# Reshaping a minibinder against the toxin RelE

Let us begin with the surface our binder covered. On the addiction module toxin RelE, from the Parcubacteria group, it centred on a helical stretch rich in alanines and other nonpolar residues. Charged side chains and a strand lay along one flank, and a proline-containing loop along the other. The structures and binding effects we will discuss all came from computation, and none was measured.

Here is the target sequence: MAWVYIEREQFVRLCEKVGVSCAVREAICAWAPTVTNKFETSRQKLVYRSPNNRYEAWAAGIPNPDSNKGKSGGYRIVYFIDLVEGAINLDFIAERNELGFRDEGHRKKDRYNEYIRGLKDYLKTLE

And here is the 87-residue starting binder: SPRRLAEAIVRAIRIFLGLDGPPEARGEEEEDAYTLRARVTSPKAPEILSEGQTLSRERPTSDGLIIHITVSRDGDSLIIDVRVRRA

Backbone model:
Amino acid sequence: MAWVYIEREQFVRLCEKVGVSCAVREAICAWAPTVTNKFETSRQKLVYRSPNNRYEAWAAGIPNPDSNKGKSGGYRIVYFIDLVEGAINLDFIAERNELGFRDEGHRKKDRYNEYIRGLKDYLKTLE
Amino acid sequence: SPRRLAEAIVRAIRIFLGLDGPPEARGEEEEDAYTLRARVTSPKAPEILSEGQTLSRERPTSDGLIIHITVSRDGDSLIIDVRVRRA
């Protein structure tokens, strides 16, 4: 089965805002389907499976390939998979620093959690 | 440049997948295109792509390039083909 890869408008906008390089953006598109063997790891986690079992949302931390030049936090991406159509939908990206991902922190983690809740609500409504 | 972009894409994919070691890679330069085929052998390859899975994507860039990426599996190897051409 050949996977269809969809960049949702929000993902494109966020890539531009973050300044994600062309190579990293293309590598993300090639990478996400290769990890859909659905094993949770330290770098990727299943976030939600829709009640009809058609959609799965996944979150992953990816390193910055250019980190050799200094300290880098890498990126957090969120995508969801349509298991019926065989589509991978890139939905979110941010720098880990901006999210406060490793902190018990307040406002940045709250925005991420709010996004996740909205995504779950969205996928729950899809047929 | 097409060559630098193709090399950067392959490197990023390897890093994202946690693949160790240098790939066996072959580049081919043409007048308006560069094609890079990389083979990365790893016991992780079957865990990364299921039997029969192939990823293929073609996308234009704002810089007038067209990028075609294919990732497939040959046994314990992932095959990453990147072609960058000028439109």
């Amino acid at each position: 089965m050949a996977w269809v890869y969809i960049e949702r408008e929000q993902f494109v906008r966020l890539c531009e805002k973050v300044g994600v390089s062309c190579a990293v953006r293309e590598a993300i598109c090639a990478w996400a389907p290769t990890v859909t063997n659905k094993f949770e790891t330290s770098r990727q986690k299943l976030v939600y499976r829709s009640p009809n079992n058609r959609y799965e949302a996944w979150a992953a931390g990816i390193p910055n390939p250019d980190s050799n030049k200094g300290k880098s936090g890498g990126y957090r991406i969120v995508y969801f998979i349509d298991l019926v159509e065989g589509a991978i939908n890139l939905d979110f990206i941010a720098e880990r620093n901006e999210l406060g991902f490793r902190d018990e922190g307040h406002r940045k983690k709250d925005r991420y959690n709010e996004y996740i809740r909205g995504l779950k609500d969205y996928l729950k409504t899809l047929e | 440049s097409p060559r630098r972009l193709a090399e950067a894409i392959v490197r990023a994919i390897r890093i994202f997948l946690g693949l160790d070691g240098p790939p066996e890679a072959r580049g081919e330069e043409e007048e308006d295109a560069y094609t890079l085929r990389a083979r990365v052998t790893s016991p992780k390859a079957p865990e990364i792509l299921s039997e029969g899975q192939t990823l293929s994507r073609e996308r234009p860039t704002s810089d007038g390039l067209i990028i075609h990426i294919t990732v497939s599996r040959d046994g314990d190897s992932l095959i990453i083909d990147v072609r960058v051409r000028r439109a």

The binder's first helix lay against the target's helical stretch and the loop bearing P63 and P65, while its third and fourth strands reached target E26 and its surroundings. Each mutant was built on the best design so far, which I will call the reference.

## A8D

As a variant of the starting design, A8D was predicted to be a stronger binder of RelE. The alanine, in the binder's first helix, had only grazed target A23. Aspartate kept that touch and also approached target K69, so a mild charge attraction may have helped. Binder F16 gained contact with target V24 as well. This mutant became the reference.

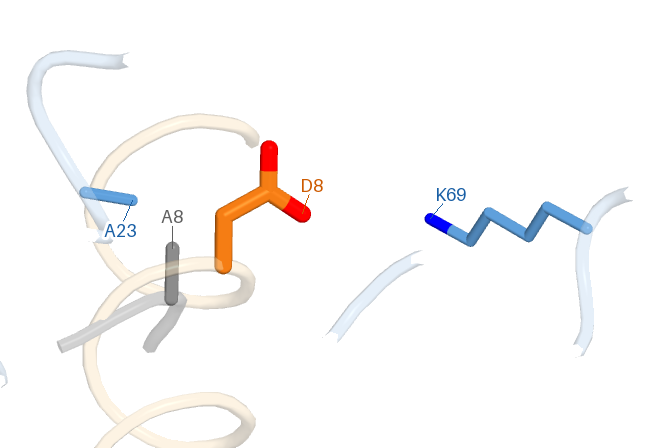
Binder change A8D is shown with target A23 and K69, the old side chain in gray, the new in orange and target residues in blue. Each close-up shows one of several predicted models, with close polar atoms joined by dashes; the text counts only contacts that most of the models share.

## E47A

Relative to the reference, E47A seemed in the models to leave complex formation unaffected. This loop glutamate had merely brushed target N37, and alanine brushed target N37 and F39. Apparently the charge contributed little, and the change was not kept.

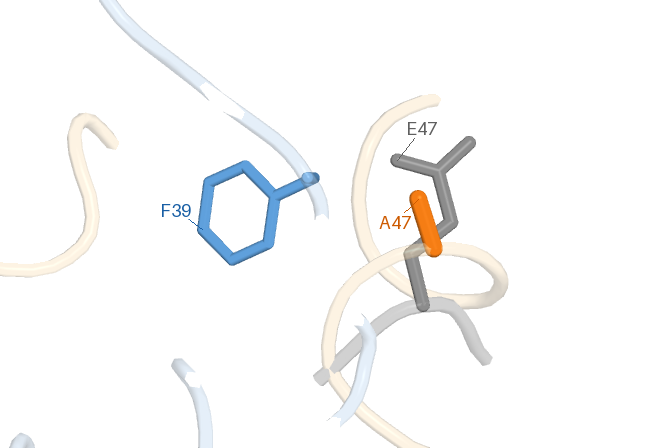
Binder change E47A is shown with target F39.

## E47S

The binder with E47S was predicted to match the reference. The small, polar serine stayed at the fringe of target N37. A salt bridge appeared between binder R59 and target E7, but brought no evident benefit, so the reference stood.

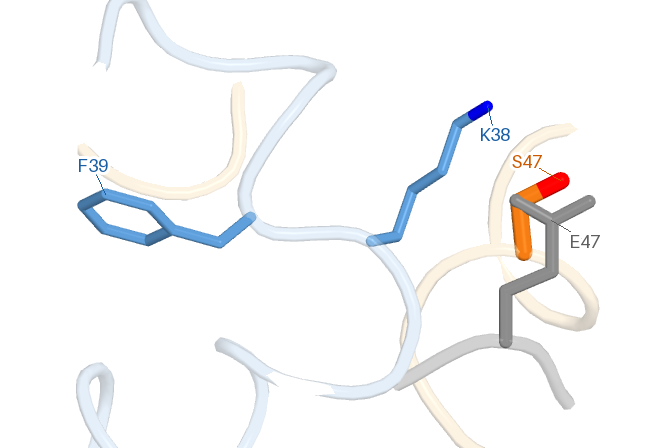
Binder change E47S is shown with target K38 and F39.

## I9F and R11Y

The variant carrying I9F and R11Y was predicted to be a far weaker binder than the reference. In the first helix, I9 had rested against target A23 and E26, while R11 sat near the like charge of target K69. The mutant could not be placed reliably and was dropped. Aromatic bulk may have crowded the interface, but we cannot assign the loss to either change.

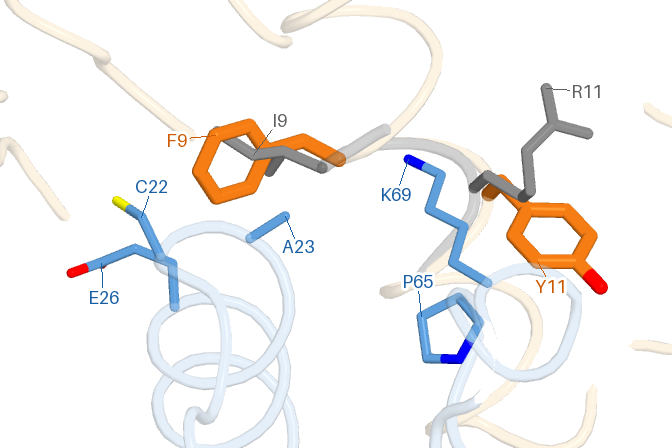
Binder changes I9F and R11Y are shown with target C22, A23, E26, P65 and K69.

## F16S

Compared with the reference, F16S was predicted to disfavor complex formation. From the first helix, phenylalanine had filled a nonpolar pocket lined by target V24, A27, I28, W31, I62, P63 and P65. With serine, there was only a backbone hydrogen bond to target R43. A small polar group probably left the pocket empty, and the change was discarded.

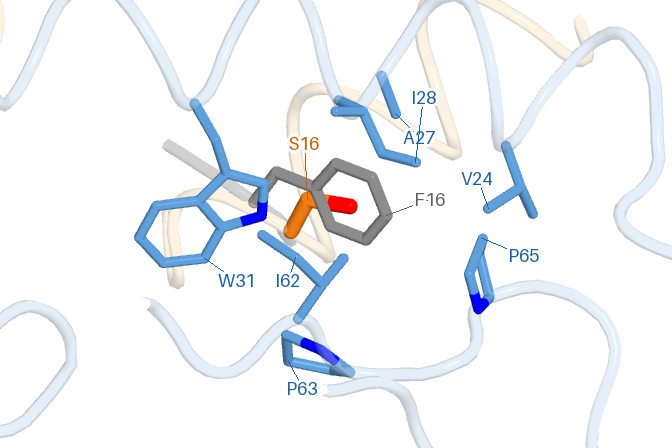
Binder change F16S is shown with target V24, A27, I28, W31, I62, P63 and P65.

## I15W

The binder with I15W was expected to underperform the reference. This first-helix isoleucine had lain against target P63 and P65. Perhaps those rigid prolines could not accommodate tryptophan, though the mutant gave no trustworthy arrangement in which to check. Isoleucine stayed.

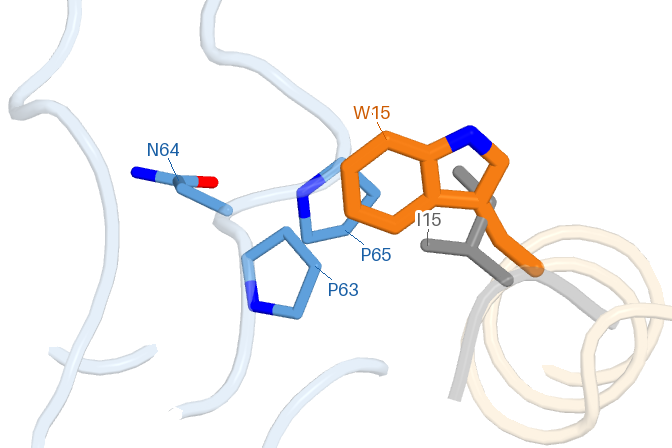
Binder change I15W is shown with target P63, N64 and P65.

## I48H

As a variant of the reference, I48H was modelled as an equally effective binder. The loop isoleucine had leaned on target T34, whereas the more polar histidine only skimmed target T34, N37 and R43. That packing seemed dispensable, and the reference remained as it was.

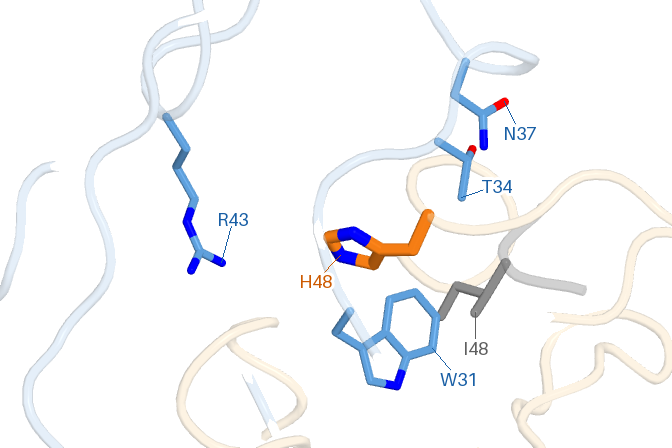
Binder change I48H is shown with target W31, T34, N37 and R43.

## E47L

Next to the reference, E47L appeared to make no difference to predicted complex formation. Leucine made only glancing contact with target N37 and F39. A greasy side chain helps mainly when buried, and this loop position presumably offered little cover. It was not carried forward.

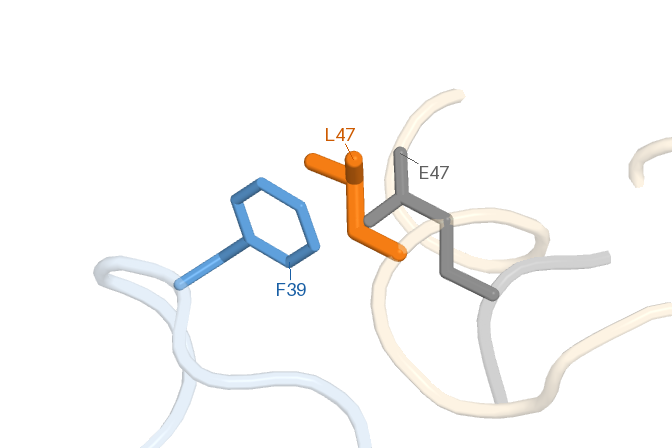
Binder change E47L is shown with target F39.

## A12N and I69W

The binder with A12N and I69W was predicted to outbind the reference. In the first helix, asparagine retained alanine's contact with target P65 and added a hydrogen bond to the backbone of target A23. On the fourth strand, isoleucine had met only target E26. Tryptophan spread across target E26, C29 and A30 and hydrogen-bonded to the glutamate, as its broad ring and NH group allow.

Either change could have helped, and this mutant alone could not separate them. Both joined A8D in the new reference.

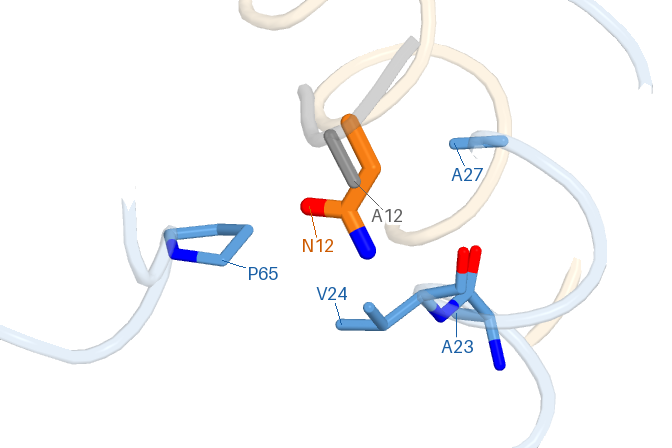
Binder change A12N is shown with target A23, V24, A27 and P65.

## L49M

The L49M variant was computed to bind about as well as the reference. Both side chains at this loop position scarcely reached target N37, so exchanging one nonpolar group for another probably altered little. Leucine was retained.

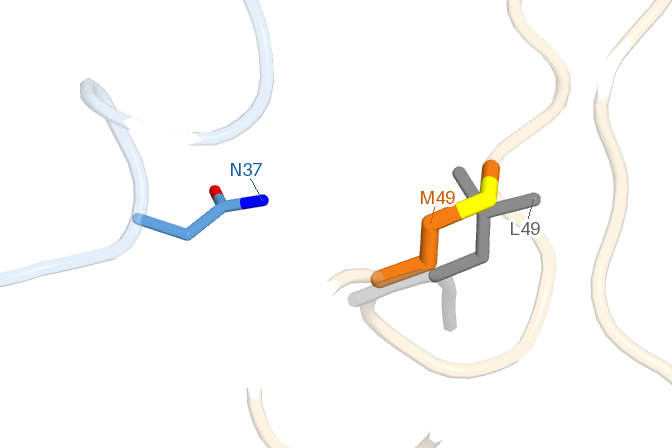
Binder change L49M is shown with target N37.

## I9Q and T61F

Relative to the reference, I9Q with T61F was predicted to disfavor complex formation strongly. Binder I9 had nestled against target A23 and E26, while T61, on the third strand, hardly met target C22. No dependable complex emerged, and the pair was dropped. Notice that both mutants altering I9 fared very poorly. That suggested its compact nonpolar shape mattered, although each carried a second change.

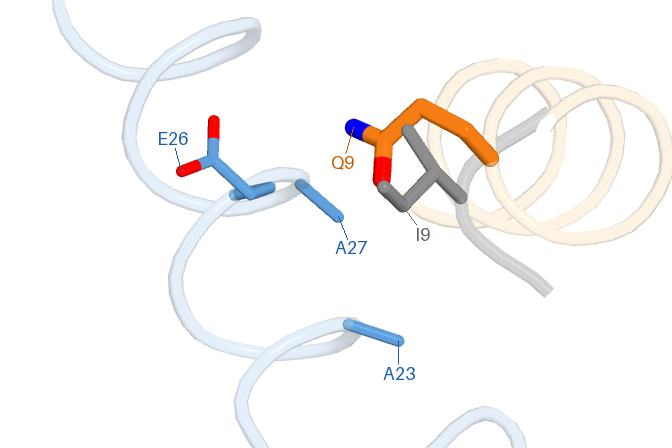
Binder change I9Q is shown with target A23, E26 and A27.

## L55I

The binder with L55I was expected to keep level with the reference. On the third strand, either isomer sat against target P33, which apparently tolerated the shift in branching. The reference did not change.

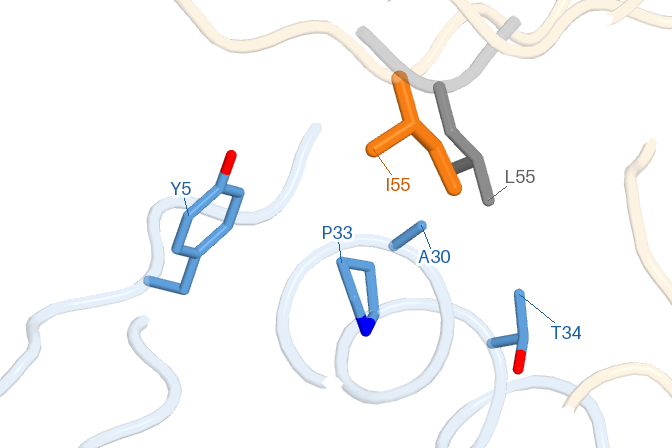
Binder change L55I is shown with target Y5, A30, P33 and T34.

## F16L

As a variant of the reference, F16L was predicted to be a far stronger binder. Leucine held on to target A27, I28, W31 and I62, while giving up the ring's contacts with target V24, P63 and P65. Elsewhere, binder N12 traded its hydrogen bond to target A23 for packing, and binder R59 settled against target E26.

The contacts alone did not explain so large a gain. Remembering serine, we might infer that the pocket needed nonpolar filling but fitted leucine more comfortably than a rigid ring. F16L entered the reference.

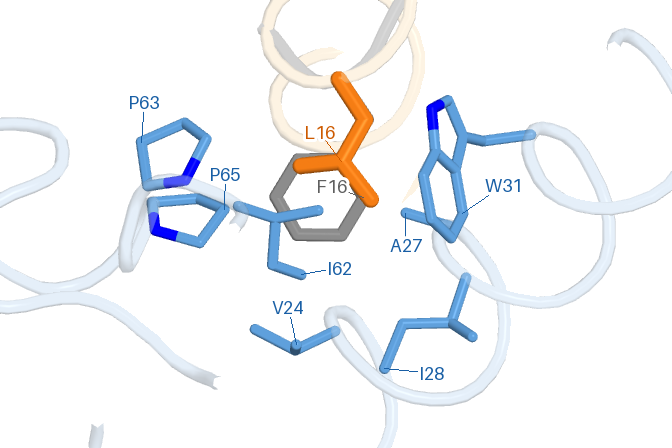
Binder change F16L is shown with target V24, A27, I28, W31, I62, P63 and P65.

## W69V

Against this reference, W69V seemed in the models to hinder complex formation severely. Valine only grazed target E26, losing tryptophan's hydrogen bond to it and the coverage of target C29 and A30. It was probably too short to span the gap from the strand, and was rejected.

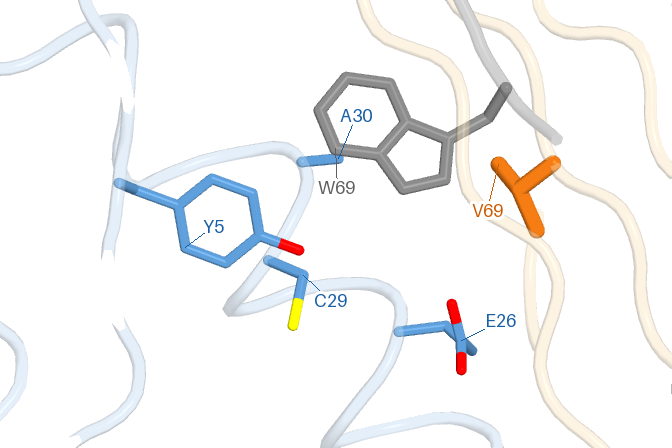
Binder change W69V is shown with target Y5, E26, C29 and A30.

## E47S revisited

The binder with E47S, now in the updated background, was predicted to match the reference. Serine, like glutamate, made only passing contact with target N37 and F39, as we would expect at the rim of an interface. Glutamate stayed.

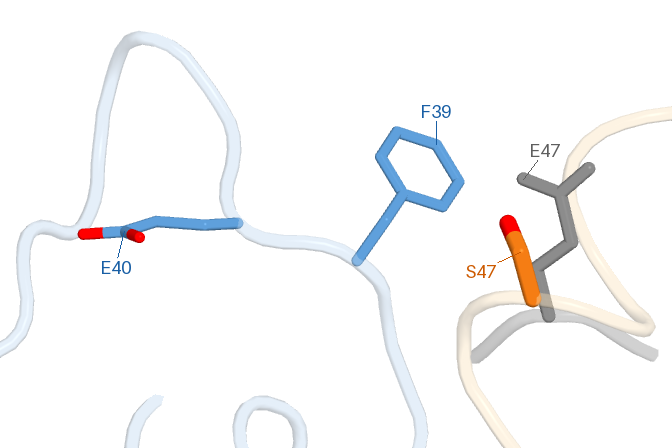
Binder change E47S is shown with target F39 and E40.

## W69I

The W69I variant was predicted to be a far weaker binder than the reference. Restoring the original isoleucine removed the hydrogen bond to target E26 and left faint contacts with target E26 and A30. Because binder N12 remained, this isolated the value of tryptophan, and suggested that it had contributed to the earlier paired gain. Tryptophan was kept.

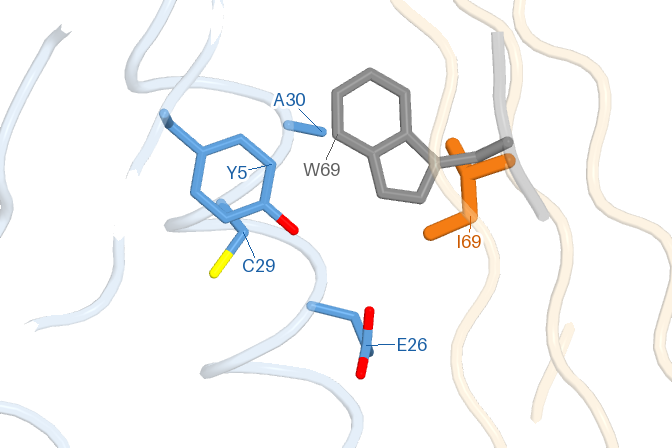
Binder change W69I is shown with target Y5, E26, C29 and A30.

## Q53G

Relative to the reference, Q53G was computed to make complex formation much less favorable. The loop glutamine had hydrogen-bonded to target N37, whereas glycine made no lasting contact. The backbone hydrogen bond between binder I48 and target N37 vanished too, so glycine may also have loosened the loop. The change was set aside.

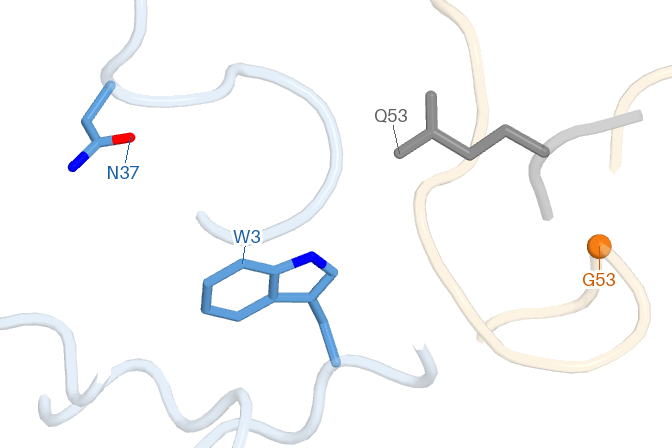
Binder change Q53G is shown with target W3 and N37.

## R11V and L16F

The binder with R11V and L16F was predicted to fall far short of the reference. Valine lost arginine's hydrogen bond to the backbone of target P65 and found no stable partner. Phenylalanine again reached target V24, P63 and P65, but binder L5 lost its hold on target C22 and A23, hinting that the helix sat differently. Undoing F16L could plausibly account for the loss, so the cost of R11V remained uncertain. Neither change was kept.

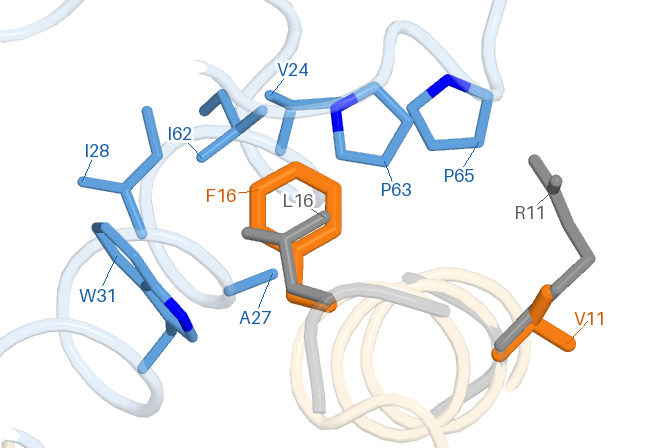
Binder changes L16F and R11V are shown with target V24, A27, I28, W31, I62, P63 and P65.

## A8D, A12N, F16L and I69W together

The best design overall was the one reached with F16L, which also carried A8D, A12N and I69W. It was predicted to bind far better than the start, and its interface was modelled with confidence.

Here is its sequence: SPRRLAEDIVRNIRILLGLDGPPEARGEEEEDAYTLRARVTSPKAPEILSEGQTLSRERPTSDGLIIHWTVSRDGDSLIIDVRVRRA

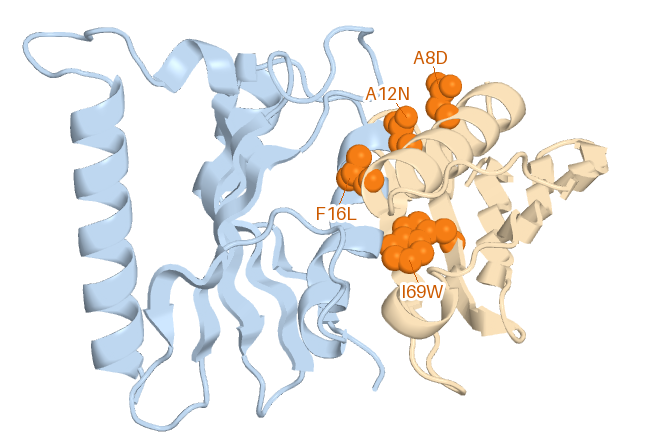
The whole final complex is shown with the target in pale blue, the binder in pale orange and side chains that differ from the start as orange spheres.

So what did this target want from a binder? The predictions favored a medium-sized aliphatic side chain, leucine, at binder position 16, in the pocket formed by target A27, I28, W31 and I62. At binder position 69 they favored tryptophan, covering target C29 and A30 while hydrogen-bonding to target E26, which also formed salt bridges with binder R57 and R59. They also favored a hydrogen-bonding glutamine at binder position 53, facing target N37, and aspartate at binder position 8. The separate worth of binder N12 was never established.

The models argued against serine or phenylalanine at binder position 16, smaller aliphatic residues at 69, glycine at 53 and tryptophan at 15. Keeping binder I9 and R11 looked prudent, though that evidence came only from paired changes. At binder positions 47, 48, 49 and 55, the substitutions tried left predicted binding about where it was.